# Fitting a minibinder to an AbiEi antitoxin domain protein

Let's begin with the surface our binder covers: a short loop and the helices beside it, offering asparagines, lysines, a proline, a glycine and a tyrosine. It belongs to a bacterial target, the transcriptional regulator AbiEi antitoxin N-terminal domain-containing protein.

Here is the target: MSLQNISKINQIMQKWPSGTIALSQWFNDNEISSQLLSKYKKSGWIESIGSGAFKKANDSVDYTGAVYAMQNQLGLSIHPGGKTALSLQGKAHYLELKTKYAYLYRKKDEKIPAWFKNYKWDACIENFSSSFLPAELGLVDLKVNNYDIKISSPARAILECLLHASSDEDMLMCYQLLEGLNNLNPGKVQNLLENCSSIKVKRLFLFMADDIGHAWFKYIKMNNIDTGKGKRSFCKNGIYVDKYKITVPKQLKASNG

And here is our starting binder, 63 residues long: DFDDYMFKVLSELDDDEWELFERIFERDRDEILSIFRRMYRRGLSISEALRIVLEEIRRRRRR

Predicted starting complex, target first:
């Protein structure tokens, strides 16, 4: 290994945040050829985690470090969302059990790299694709030690939870999570709802927010939100809510009426 | 119109900035409305108005 090559890897190690994945293209963009990259691997500076993906030797990398690379080096829309985004922002009020899940959301038809799918992450990865919202709408920065990733804002995250809610238990969990979202900017909520294509998500969200009685809900301009036509039922043997033309599980019934 | 202008400017705040704004607005309602009316009459863009609002609510946080 030449002195010039050792100087290059030392410079790269300073630019490369610890805890993150770096991809072959990122190295090439930093003037590290594929040949040199192979030499750095043989010399023990970096470790492969799959085709074209690397971590620093002896580094500990969580799935968020992979999300960093997918977002910043591949330009992918994949991001922590739903329950994971709420939990990462301290907005989930329940005990974590033994198995830890990470819920990732991405735009429809976006391909997930094989190195990400095949690597054994500490969390059990569940990823979802949908076009129900614009991919970049309602994302915020989360600082993870010494790097940032995009995750869903609390408002986007609760809509993502509702997208996949199917059981009475799912809907009750969404209701309880939404109860804790007492400071949402109604303008950002409005923008998300106006750009949401899921009638189910919009009606359930509006019903729950209204029933909870959050102060920010009074600023929502209902006339600008397309809630579709006709009645929708989301459970068997539920309660019909005429205002939103939905049937919901009985356990969501508010005592305030 | 004026209400729509104010709503659009405030929609750019993050959740923490919105929470701060609402507390300041509760306390200093007439002064804040006066600021928005001046920006509206002068035709300031949403981004220009947002910068002024952020400076104003941060300044008033310590009052």
């Amino acid at each position: 290994m030449s002195l010039q090559n050792i100087s290059k890897i030392n410079q790269i190690m300073q630019k490369w945040p610890s805890g993150t994945i770096a991809l072959s293209q990122w190295f090439n963009d930093n003037e590290i050829s594929s040949q040199l990259l192979s030499k750095y691997k043989k010399s023990g500076w970096i470790e492969s985690i799959g085709s074209g993906a690397f971590k620093k030797a002896n580094d500990s990398v969580d799935y968020t470090g992979a999300v960093y690379a997918m977002q910043n080096q591949l330009g992918l829309s994949i991001h922590p969302g739903g329950k994971t985004a709420l939990s990462l922002q301290g907005k989930a009020h329940y005990l974590e059990l033994k198995t830890k899940y990470a819920y990732l959301y991405r735009k429809k038809d976006e391909k997930i790299p094989a190195w990400f799918k095949n690597y054994k992450w500490d969390a059990c990865i569940e990823n979802f694709s949908s076009s129900f919202l614009p991919a970049e709408l309602g994302l915020v920065d989360l600082k993870v030690n010494n790097y940032d990733i995009k995750i869903s804002s609390p408002a986007r995250a609760i809509l993502e939870c509702l997208l996949h809610a199917s059981s009475d238990e799912d809907m009750l969990m969404c209701y309880q999570l939404l109860e804790g979202l007492n400071n949402l900017n109604p303008g950002k909520v409005q923008n998300l709802l106006e750009n949401c294509s899921s009638i189910k998500v919009k009606r359930l969200f509006l019903f729950m927010a209204d029933d909870i009685g959050h102060a920010w809900f009074k600023y929502i301009k209902m006339n600008n939100i397309d809630t579709g036509k006709g009645k929708r039922s989301f459970c068997k043997n539920g309660i019909y809510v005429d205002k939103y033309k939905i049937t919901v599980p009985k356990q969501l019934k508010a005592s305030n009426g | 119109d004026f209400d729509d202008y104010m709503f659009k400017v405030l929609s750019e705040l993050d959740d923490d900035e919105w929470e701060l704004f609402e507390r300041i607005f509760e306390r200093d309602r007439d002064e804040i409305l006066s600021i928005f009316r001046r920006m509206y009459r002068r035709g300031l863009s949403i981004s220009e108005a947002l910068r002024i609002v952020l400076e104003e609510i941060r300044r008033r946080r310590r009052r």

All the structures and binding effects we discuss are computed predictions, not experimental findings.

From the binder's first helix, Asp4 forms a salt bridge with target Lys221, while Phe7 and Ser11 rest against target Gly187. Binder Leu10, Leu13 and Asp15 hydrogen-bond with target Asn185. In the second helix, Trp18 lies against target Asn185, Pro186 and Tyr219, and Glu19 against target Asn183.

Each candidate carries edits to the best binder so far, which we call the reference, and is judged against it.

## 1. Leu13→Asp

With Leu13→Asp, predicted binding weakens sharply. Leu13, in the loop after the first helix, makes a backbone hydrogen bond to target Asn185, whereas the variant cannot be placed reliably. Aspartate has the same backbone atoms, so perhaps trading a hydrophobic side chain for a charge unsettles the loop.

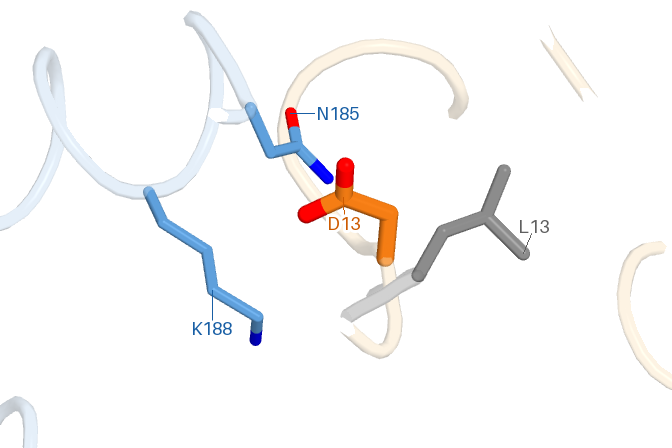
Leu13→Asp is overlaid on the reference pose, with the old side chain gray, the new one orange, and target Asn185 and Lys188 blue. These views use one predicted model apiece and draw its polar contacts as dashes; the description keeps to bonds found in a majority of the models.

## 2. Trp18→Leu

Trp18→Leu is predicted to impair binding severely. Tryptophan's broad ring spans target Asn185, Pro186 and Tyr219, and with leucine no convincing bound arrangement emerges. Leucine is hydrophobic too, which suggests that size and flatness matter here.

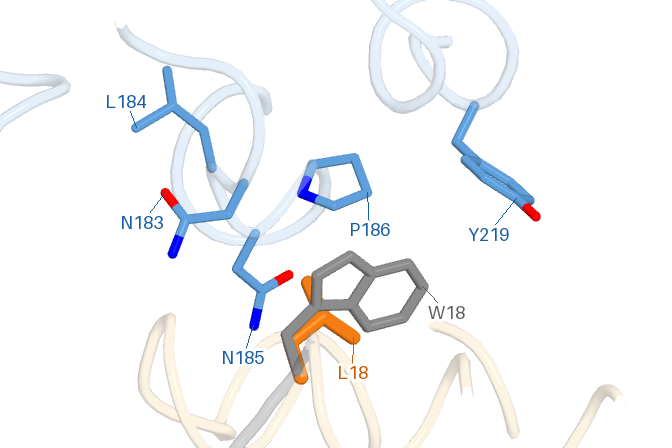
Trp18→Leu is overlaid on the reference pose beside target Asn185, Pro186 and Tyr219.

## 3. Glu22→His

Modelled engagement of the target by the Glu22→His variant intensifies. Glutamate, on the second helix, only grazes target Tyr219, while histidine both packs against it and hydrogen-bonds to it. A polar aromatic ring seems a good match for tyrosine's ring and hydroxyl. This candidate becomes the reference.

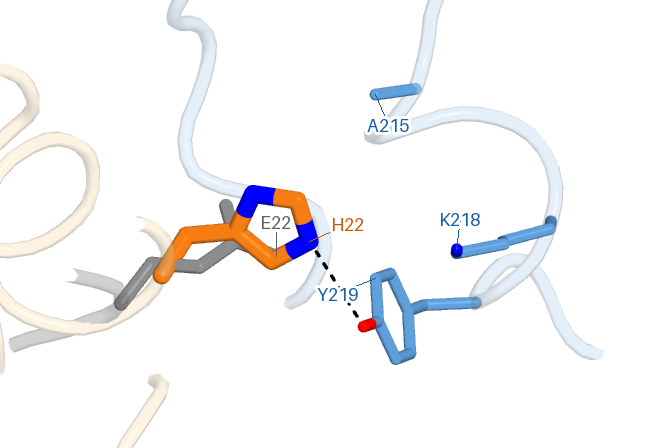
Glu22→His is shown with target Ala215, Lys218 and Tyr219.

## 4. Ser11→Ala

With Ser11→Ala, predicted binding holds steady. Both residues sit against target Gly187 and make a backbone hydrogen bond to target Lys188, so the hydroxyl appears dispensable. The reference keeps serine.

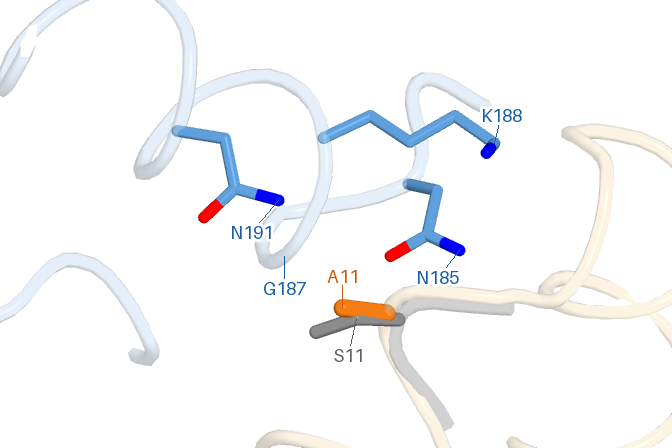
Ser11→Ala is shown with target Gly187 and Lys188.

## 5. Glu26→Thr

Glu26→Thr is expected to make little difference to binding. Farther along the second helix, glutamate brushes target Lys218 and Tyr219, while threonine makes no lasting contact. Despite the opposite charges, the encounter with lysine apparently contributes little. We leave the edit behind.

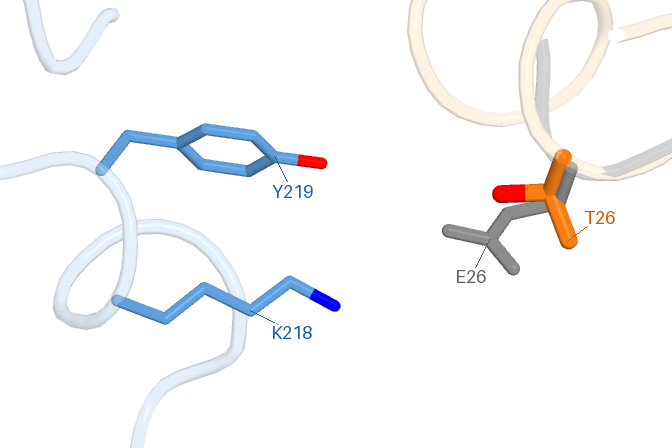
Glu26→Thr is shown with target Lys218 and Tyr219.

## 6. Asp14→Glu, Ser34→Ala and Arg51→Glu

Computed engagement by the variant carrying Asp14→Glu, Ser34→Ala and Arg51→Glu stays about the same. In the binder's loop, Asp14 skims target Asn185 and Lys188, and glutamate skims only the lysine. Positions 34 and 51, in the third and fourth helices, remain off the interface. The reference stands.

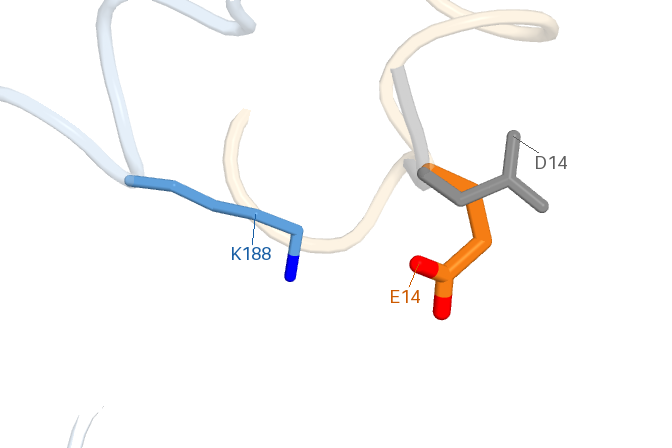
Asp14→Glu is shown with target Lys188.

## 7. Asp14→Thr

With Asp14→Thr, predicted binding improves. Threonine makes the same glancing contacts with target Asn185 and Lys188 as aspartate, so the contacts don't explain the gain. An effect on the loop's shape is one possibility. We carry Thr14 forward alongside His22.

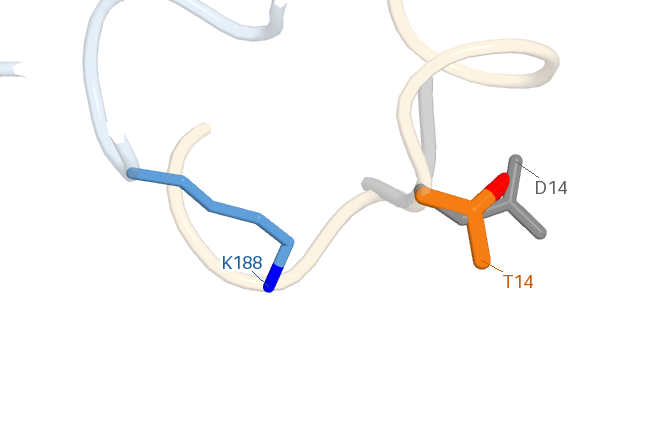
Asp14→Thr is shown with target Lys188.

## 8. Ser11→Ala

On this new reference, Ser11→Ala is again predicted to make no real difference. Alanine preserves the packing against target Gly187 and the backbone hydrogen bond to target Lys188. Either small residue seems to fit, and serine stays.

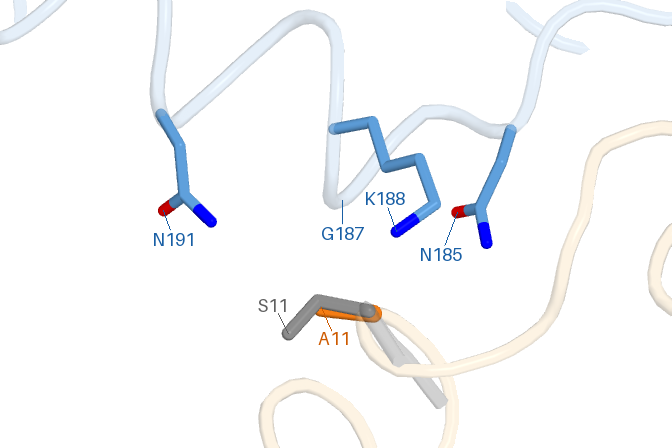
Ser11→Ala is shown with target Asn185, Gly187 and Lys188.

## 9. Trp18→Asn

Modelled engagement by the Trp18→Asn variant falls steeply. Where tryptophan covers target Asn185, Pro186 and Tyr219, the small, polar asparagine leaves the binder without a dependable placement. Taken with the leucine result, this points to a need for the large ring, which we keep.

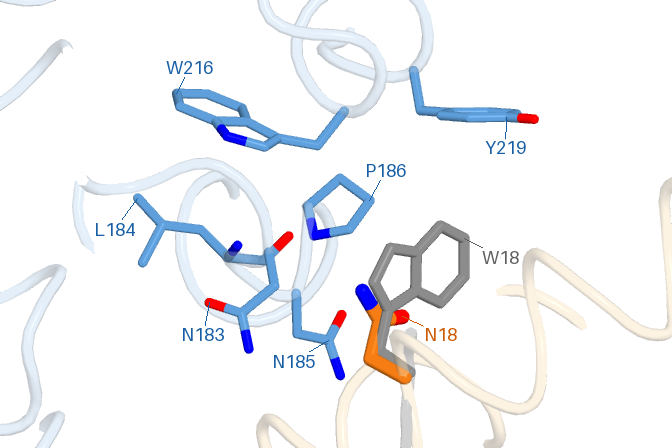
Trp18→Asn is overlaid on the reference pose near target Asn185, Pro186, Trp216 and Tyr219.

## 10. Asp4→Glu

With Asp4→Glu, predicted binding holds steady. Asp4's original salt bridge to target Lys221 is only a faint touch in this reference, and the longer glutamate finds no regular partner. There seems to be little to lose here, and the reference is unchanged.

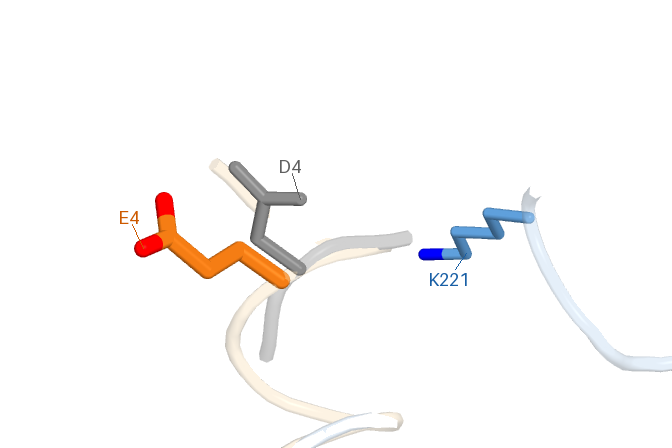
Asp4→Glu is shown with target Lys221.

## 11. Asp3→Glu, Lys8→Arg and Ser11→Ala

Together, Asp3→Glu, Lys8→Arg and Ser11→Ala are expected to improve binding. Positions 3 and 8 have no sustained target contact before or after, and Ala11 keeps serine's contacts with target Gly187 and Lys188.

All three lie in the first helix, and glutamate and alanine favor helices more than aspartate and serine do, so a steadier helix is plausible. We can't credit any single edit, and Ser11→Ala alone is neutral on earlier references. All three enter the reference.

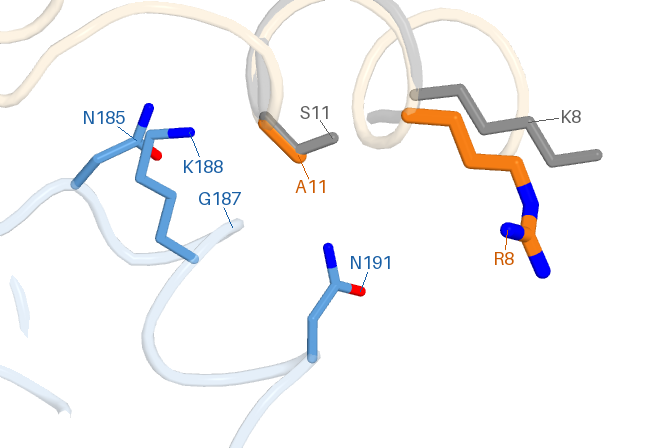
Ser11→Ala and Lys8→Arg are shown with target Gly187, Lys188 and Asn191.

## 12. Glu12→Trp

Computed engagement by the Glu12→Trp variant drops sharply. At the end of the first helix, glutamate grazes target Lys188, while tryptophan grazes both that lysine and target Asn185. Such light contacts hardly account for the loss, though removing a negative charge near lysine, or adding bulk, might. Glu12 stays.

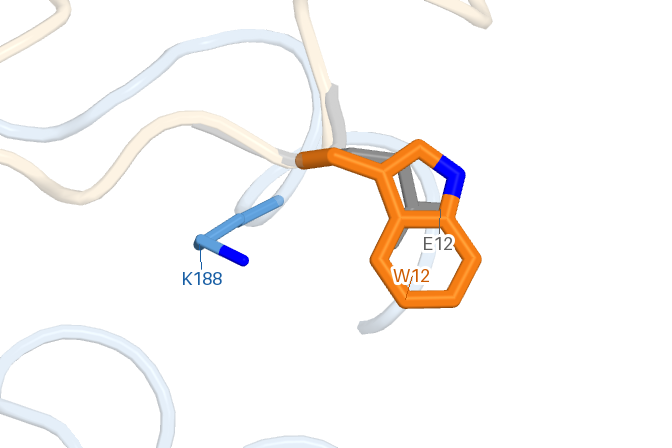
Glu12→Trp is shown with target Lys188.

## 13. Leu10→Phe, Glu12→Asp and Thr14→Ser

With Leu10→Phe, Glu12→Asp and Thr14→Ser, predicted binding weakens greatly. In the reference, Leu10 makes a backbone hydrogen bond to target Asn185, Glu12 brushes target Lys188, and Thr14 brushes both. The variant has no trustworthy bound position. These edits may distort the turn out of the first helix, but we can't separate their effects, and we keep none.

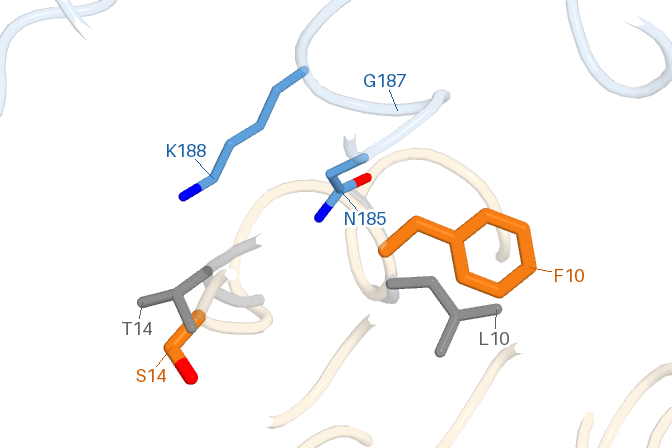
Leu10→Phe and Thr14→Ser are overlaid on the reference pose near target Asn185, Gly187 and Lys188.

## 14. Phe25→Tyr

Phe25→Tyr is predicted to leave binding much as it is. Neither ring at this second-helix position stays in contact with the target, so the added hydroxyl seems to have nothing to engage. The reference keeps phenylalanine.

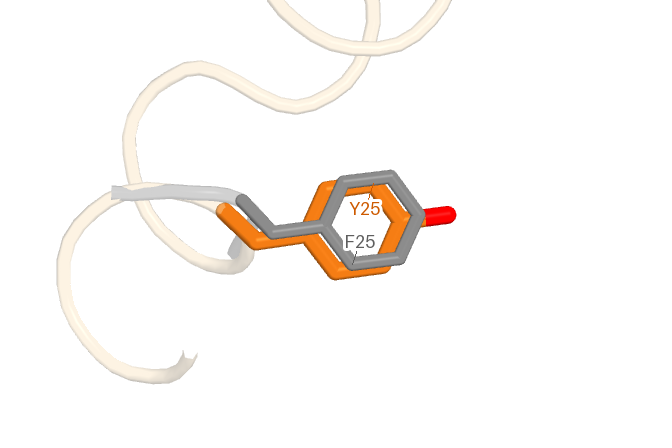
Phe25→Tyr is shown with no target residue near enough to draw.

## 15. Asp4→Glu

Modelled engagement by the Asp4→Glu variant persists essentially unchanged. This time glutamate does form a salt bridge with target Lys221, which aspartate only skims. So the edit is neutral with or without the bridge, perhaps because water competes for both charges. We retain Asp4.

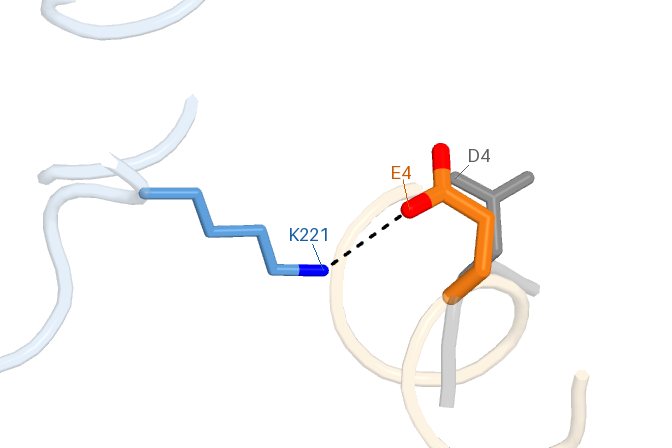
Asp4→Glu is shown beside target Lys221.

## 16. Phe7→Thr, Asp15→Trp and Trp18→Val

Phe7→Thr, Asp15→Trp and Trp18→Val together are expected to impair binding severely. In the reference, Phe7 rests on target Gly187, Gln190 and Lys221. Asp15 lies against target Asn183 and Leu184 and hydrogen-bonds to the backbone of target Asn185, while Trp18 covers that asparagine and target Pro186 and Tyr219.

The candidate shrinks both rings and replaces a compact hydrogen-bond acceptor with a bulky ring, and no credible complex results. Losing Trp18 could be enough, so we learn little about the other two edits. The reference stands.

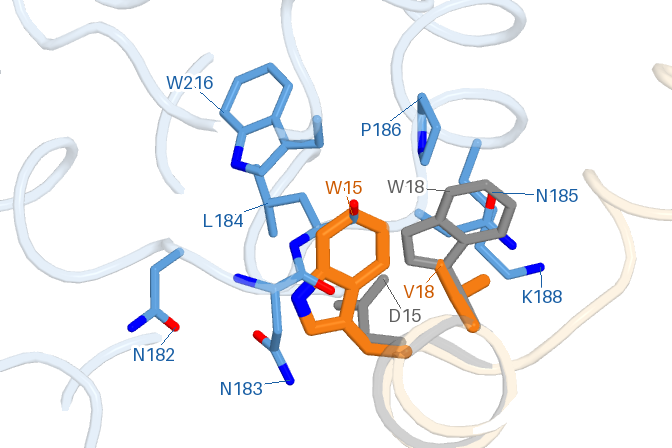
Asp15→Trp and Trp18→Val are overlaid on the reference pose near target Asn183, Leu184, Asn185 and Pro186.

## 17. Glu19→Gly, Phe25→Tyr and Arg58→Glu

With Glu19→Gly, Phe25→Tyr and Arg58→Glu, predicted binding improves. Glycine gives up Glu19's packing against target Asn183, Tyr25 now lightly touches target Tyr219, and position 58, in the fourth helix, stays off the interface.

These contacts offer no clear explanation. Phe25→Tyr alone is neutral on the same reference, which suggests that another edit, or the combination, is responsible. We keep all three.

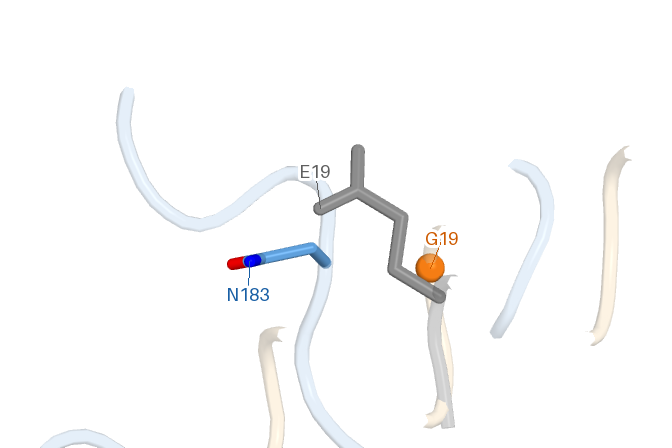
Glu19→Gly is shown with target Asn183.

## What this target wants from a binder

Candidate 17 is the best overall, with predicted binding far better than the starting design's. It carries Asp3→Glu, Lys8→Arg, Ser11→Ala, Asp14→Thr, Glu19→Gly, Glu22→His, Phe25→Tyr and Arg58→Glu.

Here is its sequence: DFEDYMFRVLAELTDDEWGLFHRIYERDRDEILSIFRRMYRRGLSISEALRIVLEEIERRRRR

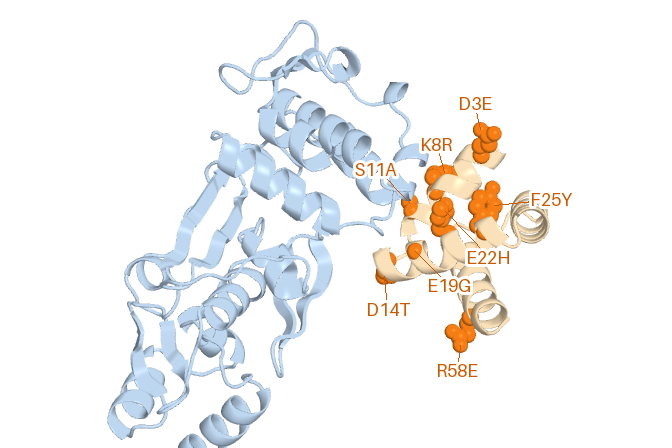
The final complex shows the target in pale blue and the binder in pale orange, with side chains that differ from the start as orange spheres.

This confidently predicted interface centers on target Asn185, held by backbone hydrogen bonds from binder Leu10 and Leu13 and by a bond from Asp15 to its backbone. Binder Asp16 adds a hydrogen bond to target Asn183, and Phe7 covers target Gly187, Gln190 and Lys221. Positions 7, 10, 15 and 16 are never edited alone, so the case for their side chains rests mainly on modelled contacts.

The predictions favor a large aromatic ring at binder position 18, over target Pro186, and a hydrogen-bonding ring at 22, against target Tyr219. They also favor hydrophobic leucine at 13, threonine at 14 and glutamate at 12, and they accept either alanine or serine at 11, facing target Gly187.

They argue against shrinking Trp18, or putting aspartate at 13 or tryptophan at 12, and they give little reward for peripheral charge pairing with target Lys218 or Lys221. Above all, they favor a binder that keeps its fit around target Asn185 while reaching across to target Tyr219.